Mutating a minibinder against a Shewanella M15 peptidase

The target, peptidase M15 from an unclassified Shewanella (possibly one domain of the protein): MSEIHLKTKASKHFSFEHLILSGETLANNQIDNLPKQADTWKALSELATKILDPLYEQFGPLELTYGFCSPQLARLIAKNKNPHIAPSLDQHCSHEVNRNQKVICNRLGAACDFFIQDKSVDMQVVAKWISQNLKFDRMYYYGKNTPIHISYGPEMNQFLQLMKTHDVTKHRSPSFKGRDDKVIQLIDEVSY

The starting design, a 63-residue minibinder: MKYEEFIDYLFDNDMELAKEAFVKLYGKEGLDDEEFMEILSKMSDEELEKLFDEFLEVIKENN

The site had two parts. The binder's first helix and the loop after it lay against the target helix carrying Ala74, Arg75, Ala78 and Lys79, and against a loop running from Asn98 to Arg107. The binder's third helix reached target Pro87 and Ser88 and a strand surface including Arg138, Tyr140, Ser173, Pro174 and Lys177. All structures here are computed, and each effect on binding reflects how a prediction rated the interface, with nothing measured.

Trial 1 made Asp32Tyr, and the prediction was essentially unchanged. In the loop before the binder's third helix, Asp32 had formed a salt bridge with target Arg138, whereas tyrosine rested against target Phe159 and Lys177. The new packing may have roughly repaid the lost charge pair. The starting design stayed in place.

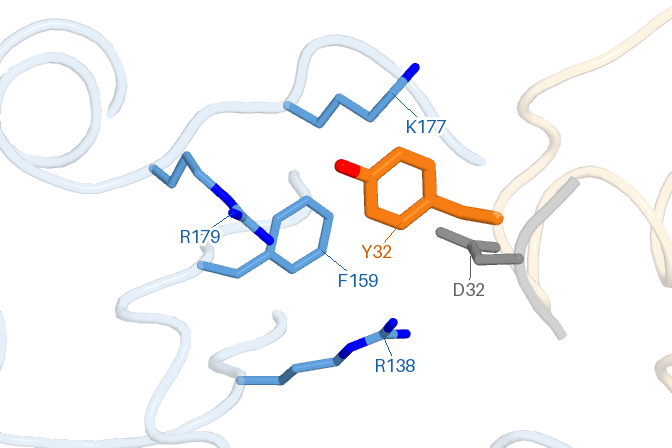
Asp32Tyr near target Arg138, Phe159 and Lys177, with the old side chain gray, the new one orange and target residues blue. These views use one predicted model apiece and draw its polar contacts as dashes; the text goes by what most predictions agree on, which may be fewer bonds.

Trial 2, Asp8Ser/Glu16Ile/Glu34Asn, gave a large predicted loss. Asp8, in the binder's first helix, had paired with target Arg75 and Lys79, while Glu16 in the second helix only grazed target Asn106. Glu34 in the third helix had touched target Pro87, Ser88 and Tyr140 and paired with Arg107 and Arg138. The variant could not be placed confidently, so its contacts are unknown. Removing so much negative charge opposite a basic surface may have hurt, but no single mutation can be blamed.

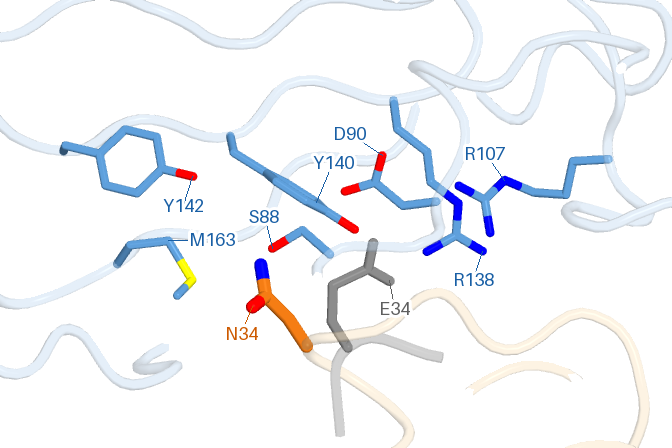
Glu34Asn among target Ser88, Asp90, Arg107, Arg138 and Tyr140.

Trial 3 tried Asp12Gln alone, which came out far behind in the prediction. Near the end of the binder's first helix, Asp12 had formed salt bridges with target Arg75 and Arg99 and a backbone hydrogen bond with Asn100. No reliable complex emerged with glutamine, which can hydrogen bond but is longer and uncharged. The likely lesson is that these arginines favor a compact anion.

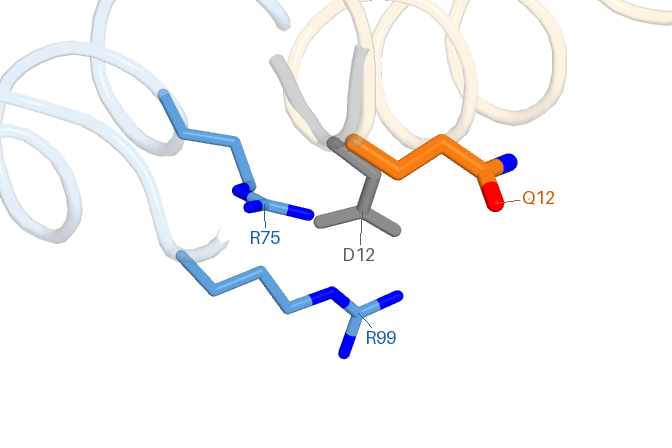
Asp12Gln, overlaid on the earlier design's pose, with target Arg75 and Arg99.

Trial 4 combined Phe11Asp/Asp14Trp/Glu35Gln and ranked far lower. The ring of binder Phe11 had extended from the first helix onto target Ala74, Arg75, Ala78 and Ile104. Binder Asp14, in the following loop, had paired with target Lys102, and Glu35 in the third helix with Lys177. The variant's placement was uncertain. A carboxylate is a poor match for a largely nonpolar patch, though the charge pairs removed alongside could also account for the result.

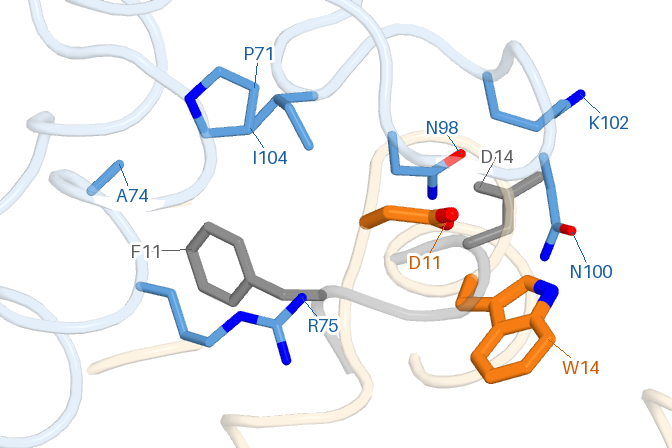
Phe11Asp/Asp14Trp, overlaid on the earlier design's pose, near target Ala74, Arg75, Lys102 and Ile104.

Trial 5, Phe11Tyr/Asp12Trp/Glu38Leu, was computed to be strongly unfavorable, and gave no dependable binding geometry. Tyrosine kept a ring at binder position 11, but tryptophan put a bulky neutral group where Asp12 had met the target's arginines. Leucine replaced Glu38, which had leaned from the third helix onto target Ser173 and Pro174. Given trial 3, losing Asp12 could be explanation enough, so this said little about the other mutations.

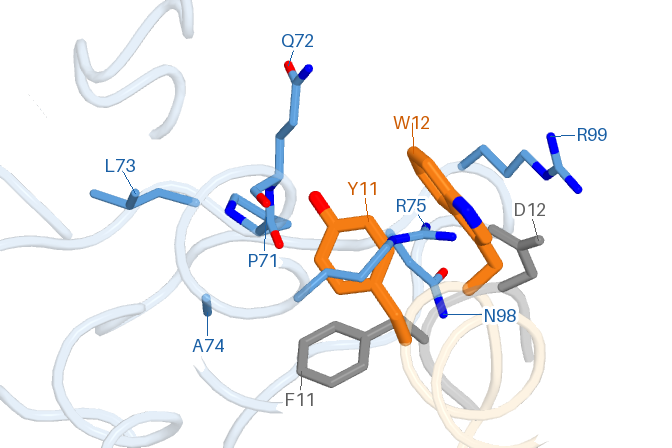
Phe11Tyr/Asp12Trp, overlaid on the earlier design's pose, near target Ala74, Arg75, Asn98 and Arg99.

Trial 6 introduced Tyr3Gln/Asp14Gln/Glu38Gln, for a large predicted loss. Early in the binder's first helix, Tyr3 had hydrogen bonded to the backbone of target Ala78 and lain against Lys79 and Lys81. The glutamines removed that ring, the charge facing target Lys102 and the charge beside Ser173. With no trustworthy model of the complex, their effects could not be separated.

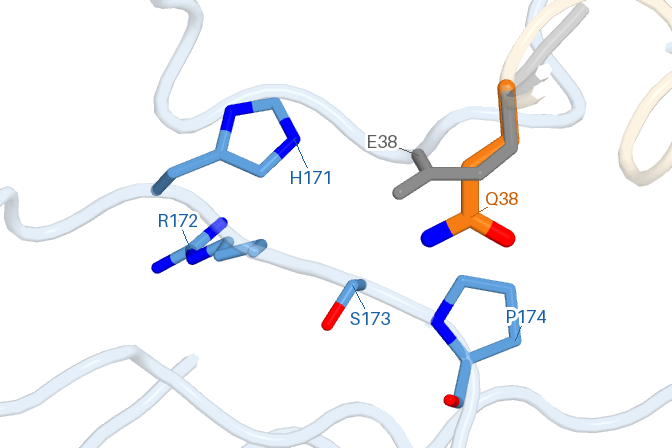
Glu38Gln, overlaid on the earlier design's pose, beside target His171, Arg172, Ser173 and Pro174.

In trial 7, Tyr3Ala/Asp14Glu/Met15Glu also ranked far lower, with the binder's position unresolved. Alanine could supply neither the reach nor the hydroxyl of Tyr3. Glutamate preserved the charge at binder position 14 but lengthened the side chain. Met15, in the binder's second helix, had been in slight contact with target Asp90, so an acid there may have added repulsion.

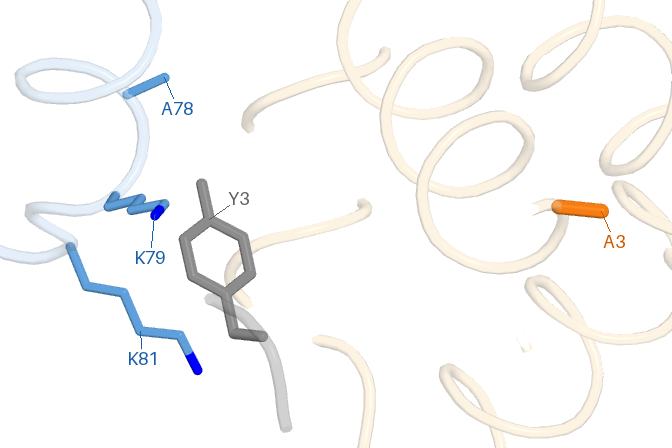
Tyr3Ala, overlaid on the earlier design's pose, with target Ala78, Lys79 and Lys81.

Trial 8, Tyr3Trp/Asp12Leu/Glu38Arg, fell far behind in the prediction. Again the new contacts could not be read with confidence. Tryptophan lacked the hydroxyl of binder Tyr3, leucine could not pair with target Arg75 and Arg99, and arginine reversed the charge at binder position 38 near target Arg172. The result fit a need for Asp12 without isolating it.

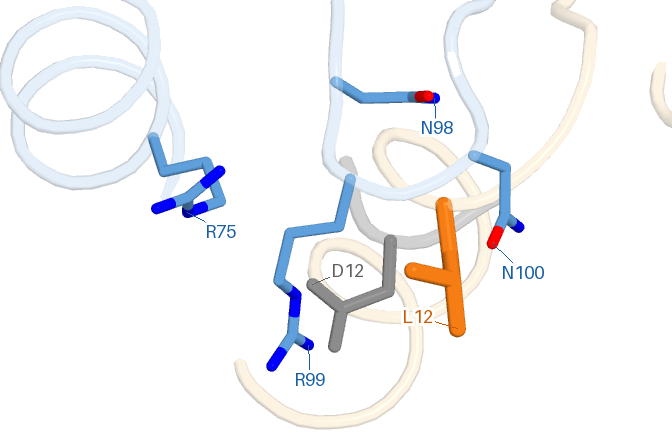
Asp12Leu with target Arg75, Asn98, Arg99 and Asn100.

Trial 9 made only Asp8Asn and gave a predicted loss. The binder still docked, and asparagine still reached target Arg75 and Lys79, but neutral hydrogen bonds replaced the salt bridges. Elsewhere, binder Asp32 switched from target Arg138 to Lys177. Since asparagine and aspartate are almost the same shape, the comparison suggests that the charge itself mattered at position 8.

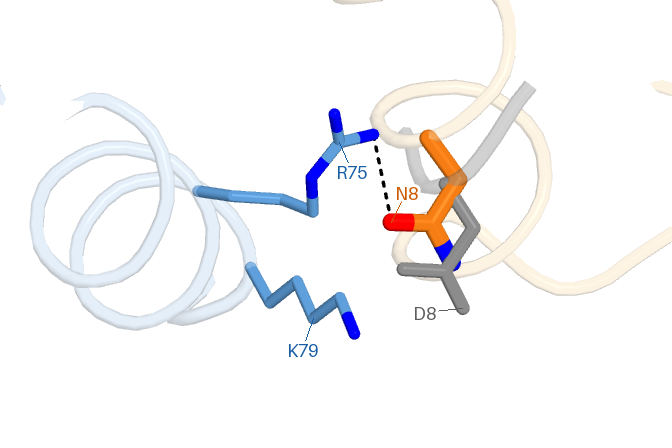
Asp8Asn facing target Arg75 and Lys79.

Trial 10, Phe11Ala/Glu35Gln/Met37His, was computed to be much less favorable, and no convincing complex formed in the model. Alanine removed the binder ring covering target Ala74, Ala78 and Ile104, and glutamine removed the charge facing Lys177. Met37, in the binder's third helix, had only brushed target Ala78. Lost ring packing is a plausible cause, although Glu35Gln was also present in trial 4.

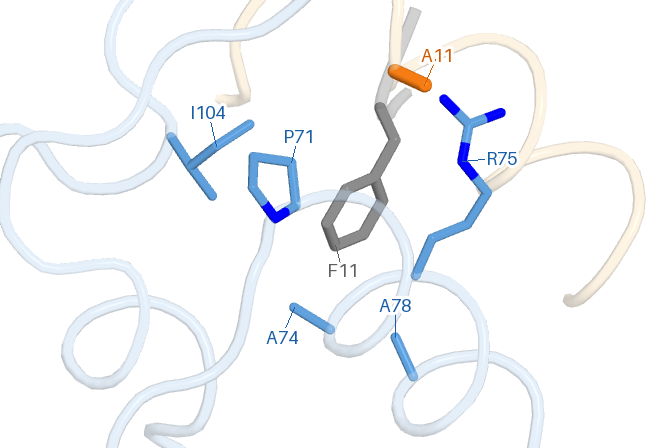
Phe11Ala, overlaid on the earlier design's pose, with target Ala74, Arg75, Ala78 and Ile104.

Trial 11 made Glu38Asp, which came out ahead in the prediction. Binder Glu38 had simply rested against target Ser173 and Pro174. Aspartate kept that contact and added hydrogen bonds to target His171 and Ser173. Being one methylene shorter apparently put the same charged group within better reach of these partners. This became the best design so far.

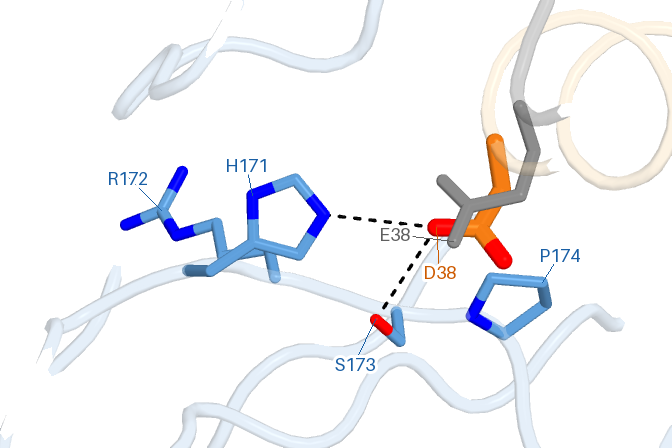
Glu38Asp beside target His171, Ser173 and Pro174.

Trial 12 added Asn13Thr/Glu34Leu/Met37Arg and produced a predicted gain. At the end of the binder's first helix, Thr13 kept the backbone hydrogen bond to target Asn98. Leu34 gave up glutamate's hydrogen bond to the backbone of target Ser88, but retained packing against Pro87, Ser88 and Tyr140 and extended it to Gln161 and Met163. Arg37 just reached target Ala78, where methionine had by then had no steady contact. Broader nonpolar packing at position 34 is an appealing explanation, though it was not tested alone. All three mutations were carried forward.

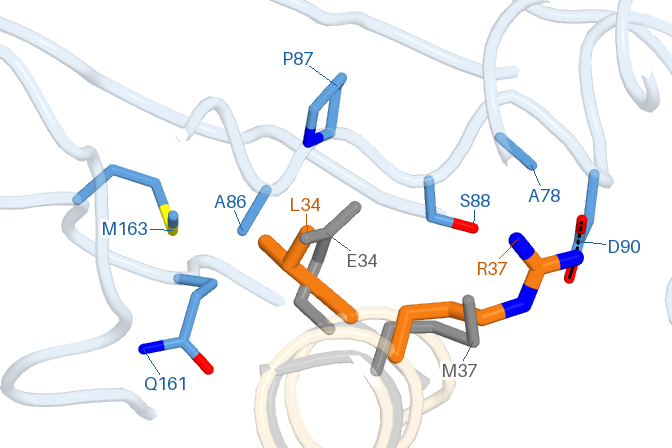
Glu34Leu/Met37Arg near target Ala78, Pro87, Ser88, Gln161 and Met163.

Trial 13, Glu4Lys/Phe11Leu/Gly30Ser, ranked far below the best design so far and could not be docked with confidence. Glu4, in the binder's first helix, had lain against target Lys79, so lysine probably set like charges together. Leucine kept position 11 nonpolar but lacked the broad, flat ring. Binder Gly30, in a loop, had only skimmed target Lys177. Any of these changes might have contributed.

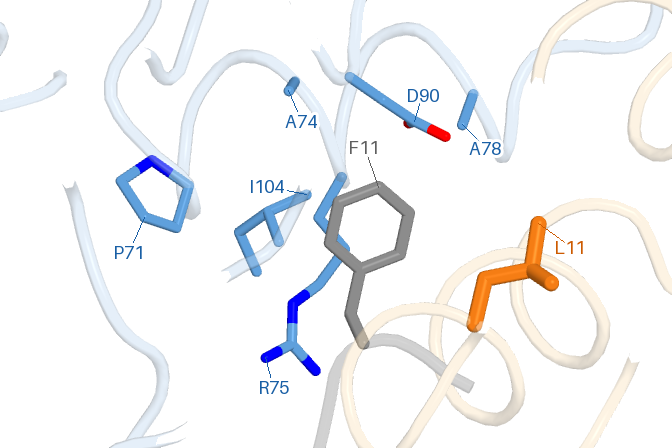
Phe11Leu, overlaid on the earlier design's pose, with target Ala74, Arg75, Ala78 and Ile104.

Trial 14, Phe11Tyr/Glu35Asp/Met43Ala, was computed to be favorable. Binder Tyr11 preserved the ring's packing on target Ala74, Arg75, Ala78 and Ile104, and its hydroxyl added a hydrogen bond to Asp90. Asp35 kept the salt bridge with target Lys177 while giving up glutamate's packing there and on Pro174. Loop position 43 had no steady target contact before or after. The new hydrogen bond may have helped, but the credit belongs to the set, which was kept. Phe11Tyr had also appeared in trial 5, a reminder that a combination's loss need not apply to each member.

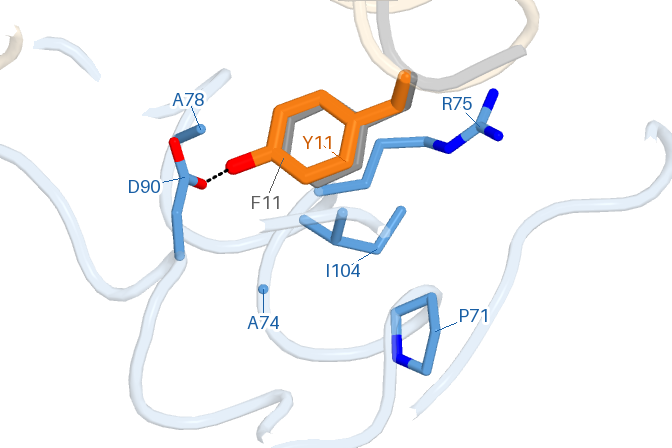
Phe11Tyr among target Ala74, Arg75, Ala78, Asp90 and Ile104.

Trial 15 made Leu40Val, and it came out behind in the prediction. Neither residue at this position in the binder's third helix had lasting contact with the target, so direct contacts do not explain the loss. Valine is smaller and less suited to helices, and may have shifted the binder's own packing. The variant did bring like charges together, with binder Lys19 near target Arg107 and binder Asp33 near target Asp90.

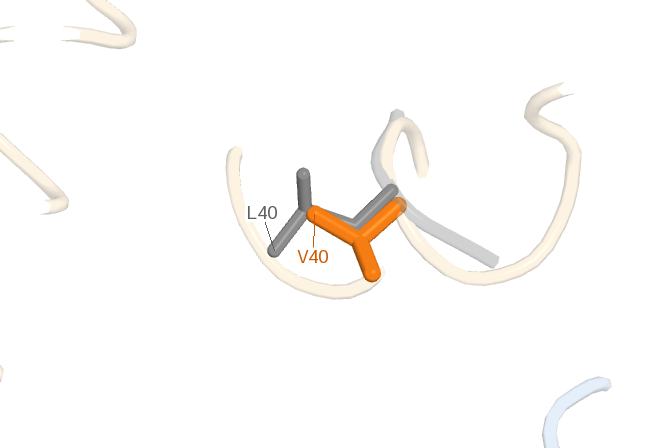
Leu40Val, with no target residue close enough to be drawn.

Trial 16, Tyr3Asp/Met15Gln/Asp33Gly, brought a large predicted loss and left the binding mode uncertain. It removed the Tyr3 ring from target Lys79 and Lys81 and put a polar side chain in place of binder Met15, which by now sat against target Asp90 and Ile104. It also deleted the salt bridge from Asp33, in the binder's third helix, to target Arg107. Offering the lysines an acid was not enough to offset these changes.

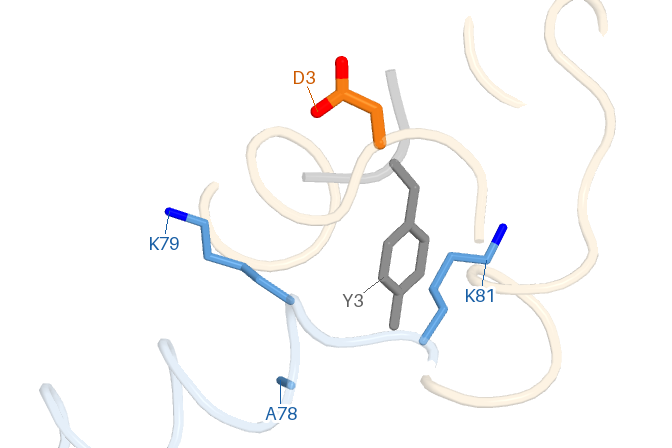
Tyr3Asp, overlaid on the earlier design's pose, with target Ala78, Lys79 and Lys81.

Trial 17, Glu16Ser/Asp32Gln/Arg37Met, ranked lower. Binder Glu16 had come to hydrogen bond with target Asn106, which serine hardly reached. Gln32 exchanged the salt bridge with target Arg138 for a hydrogen bond and packing on Phe159. Met37 touched target Pro87 but lost the salt bridge that Arg37 had by then formed with Asp90, and binder Tyr11 lost its hydrogen bond to Asp90 too. Since position 32 had tolerated a neutral residue in trial 1, the losses at Asp90 and Asn106 seem the likelier causes.

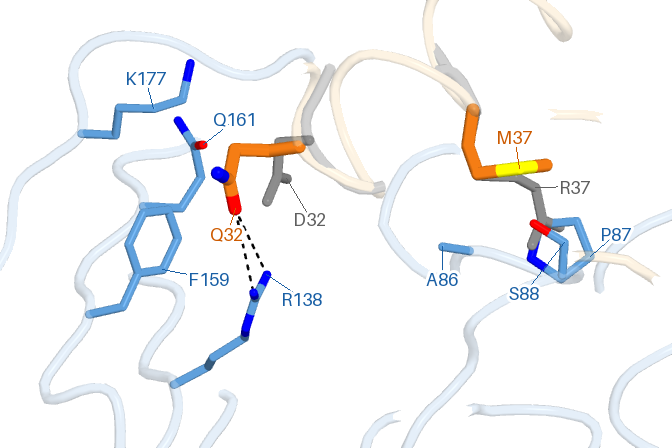
Asp32Gln/Arg37Met near target Pro87, Arg138, Phe159 and Gln161.

The best design overall was the one from trial 14, carrying Phe11Tyr/Asn13Thr/Glu34Leu/Glu35Asp/Met37Arg/Glu38Asp/Met43Ala. It ranked far above the start, with a confidently predicted interface.

Its sequence: MKYEEFIDYLYDTDMELAKEAFVKLYGKEGLDDLDFRDILSKASDEELEKLFDEFLEVIKENN

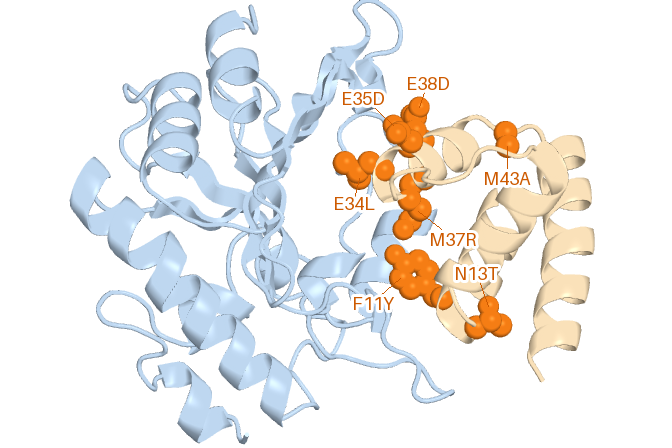
The whole final complex, with the target pale blue, the binder pale orange and side chains that differ from the start as orange spheres.

For this target, the predictions favor a first binder helix with aspartates at positions 8 and 12, facing target Arg75, Lys79 and Arg99. Neutralizing either alone gave a predicted loss, larger at 12. They also favor an aromatic ring at 11 over target Ala74, Ala78 and Ile104, with tyrosine able to reach Asp90. Tyr3 and Asp14 look worth keeping, though they were only changed in combinations.

On the third helix, the predictions favor a short acid at 38 beside target Ser173. With less certainty, they favor leucine at 34 against Tyr140 and Gln161, an acid at 35 for Lys177, and arginine at 37 for Asp90. Position 32 appears more forgiving. The changes to avoid are stripping the first helix of its acids or rings, crowding like charges together, and assuming that a residue such as binder Leu40 is free to change because it does not touch the target.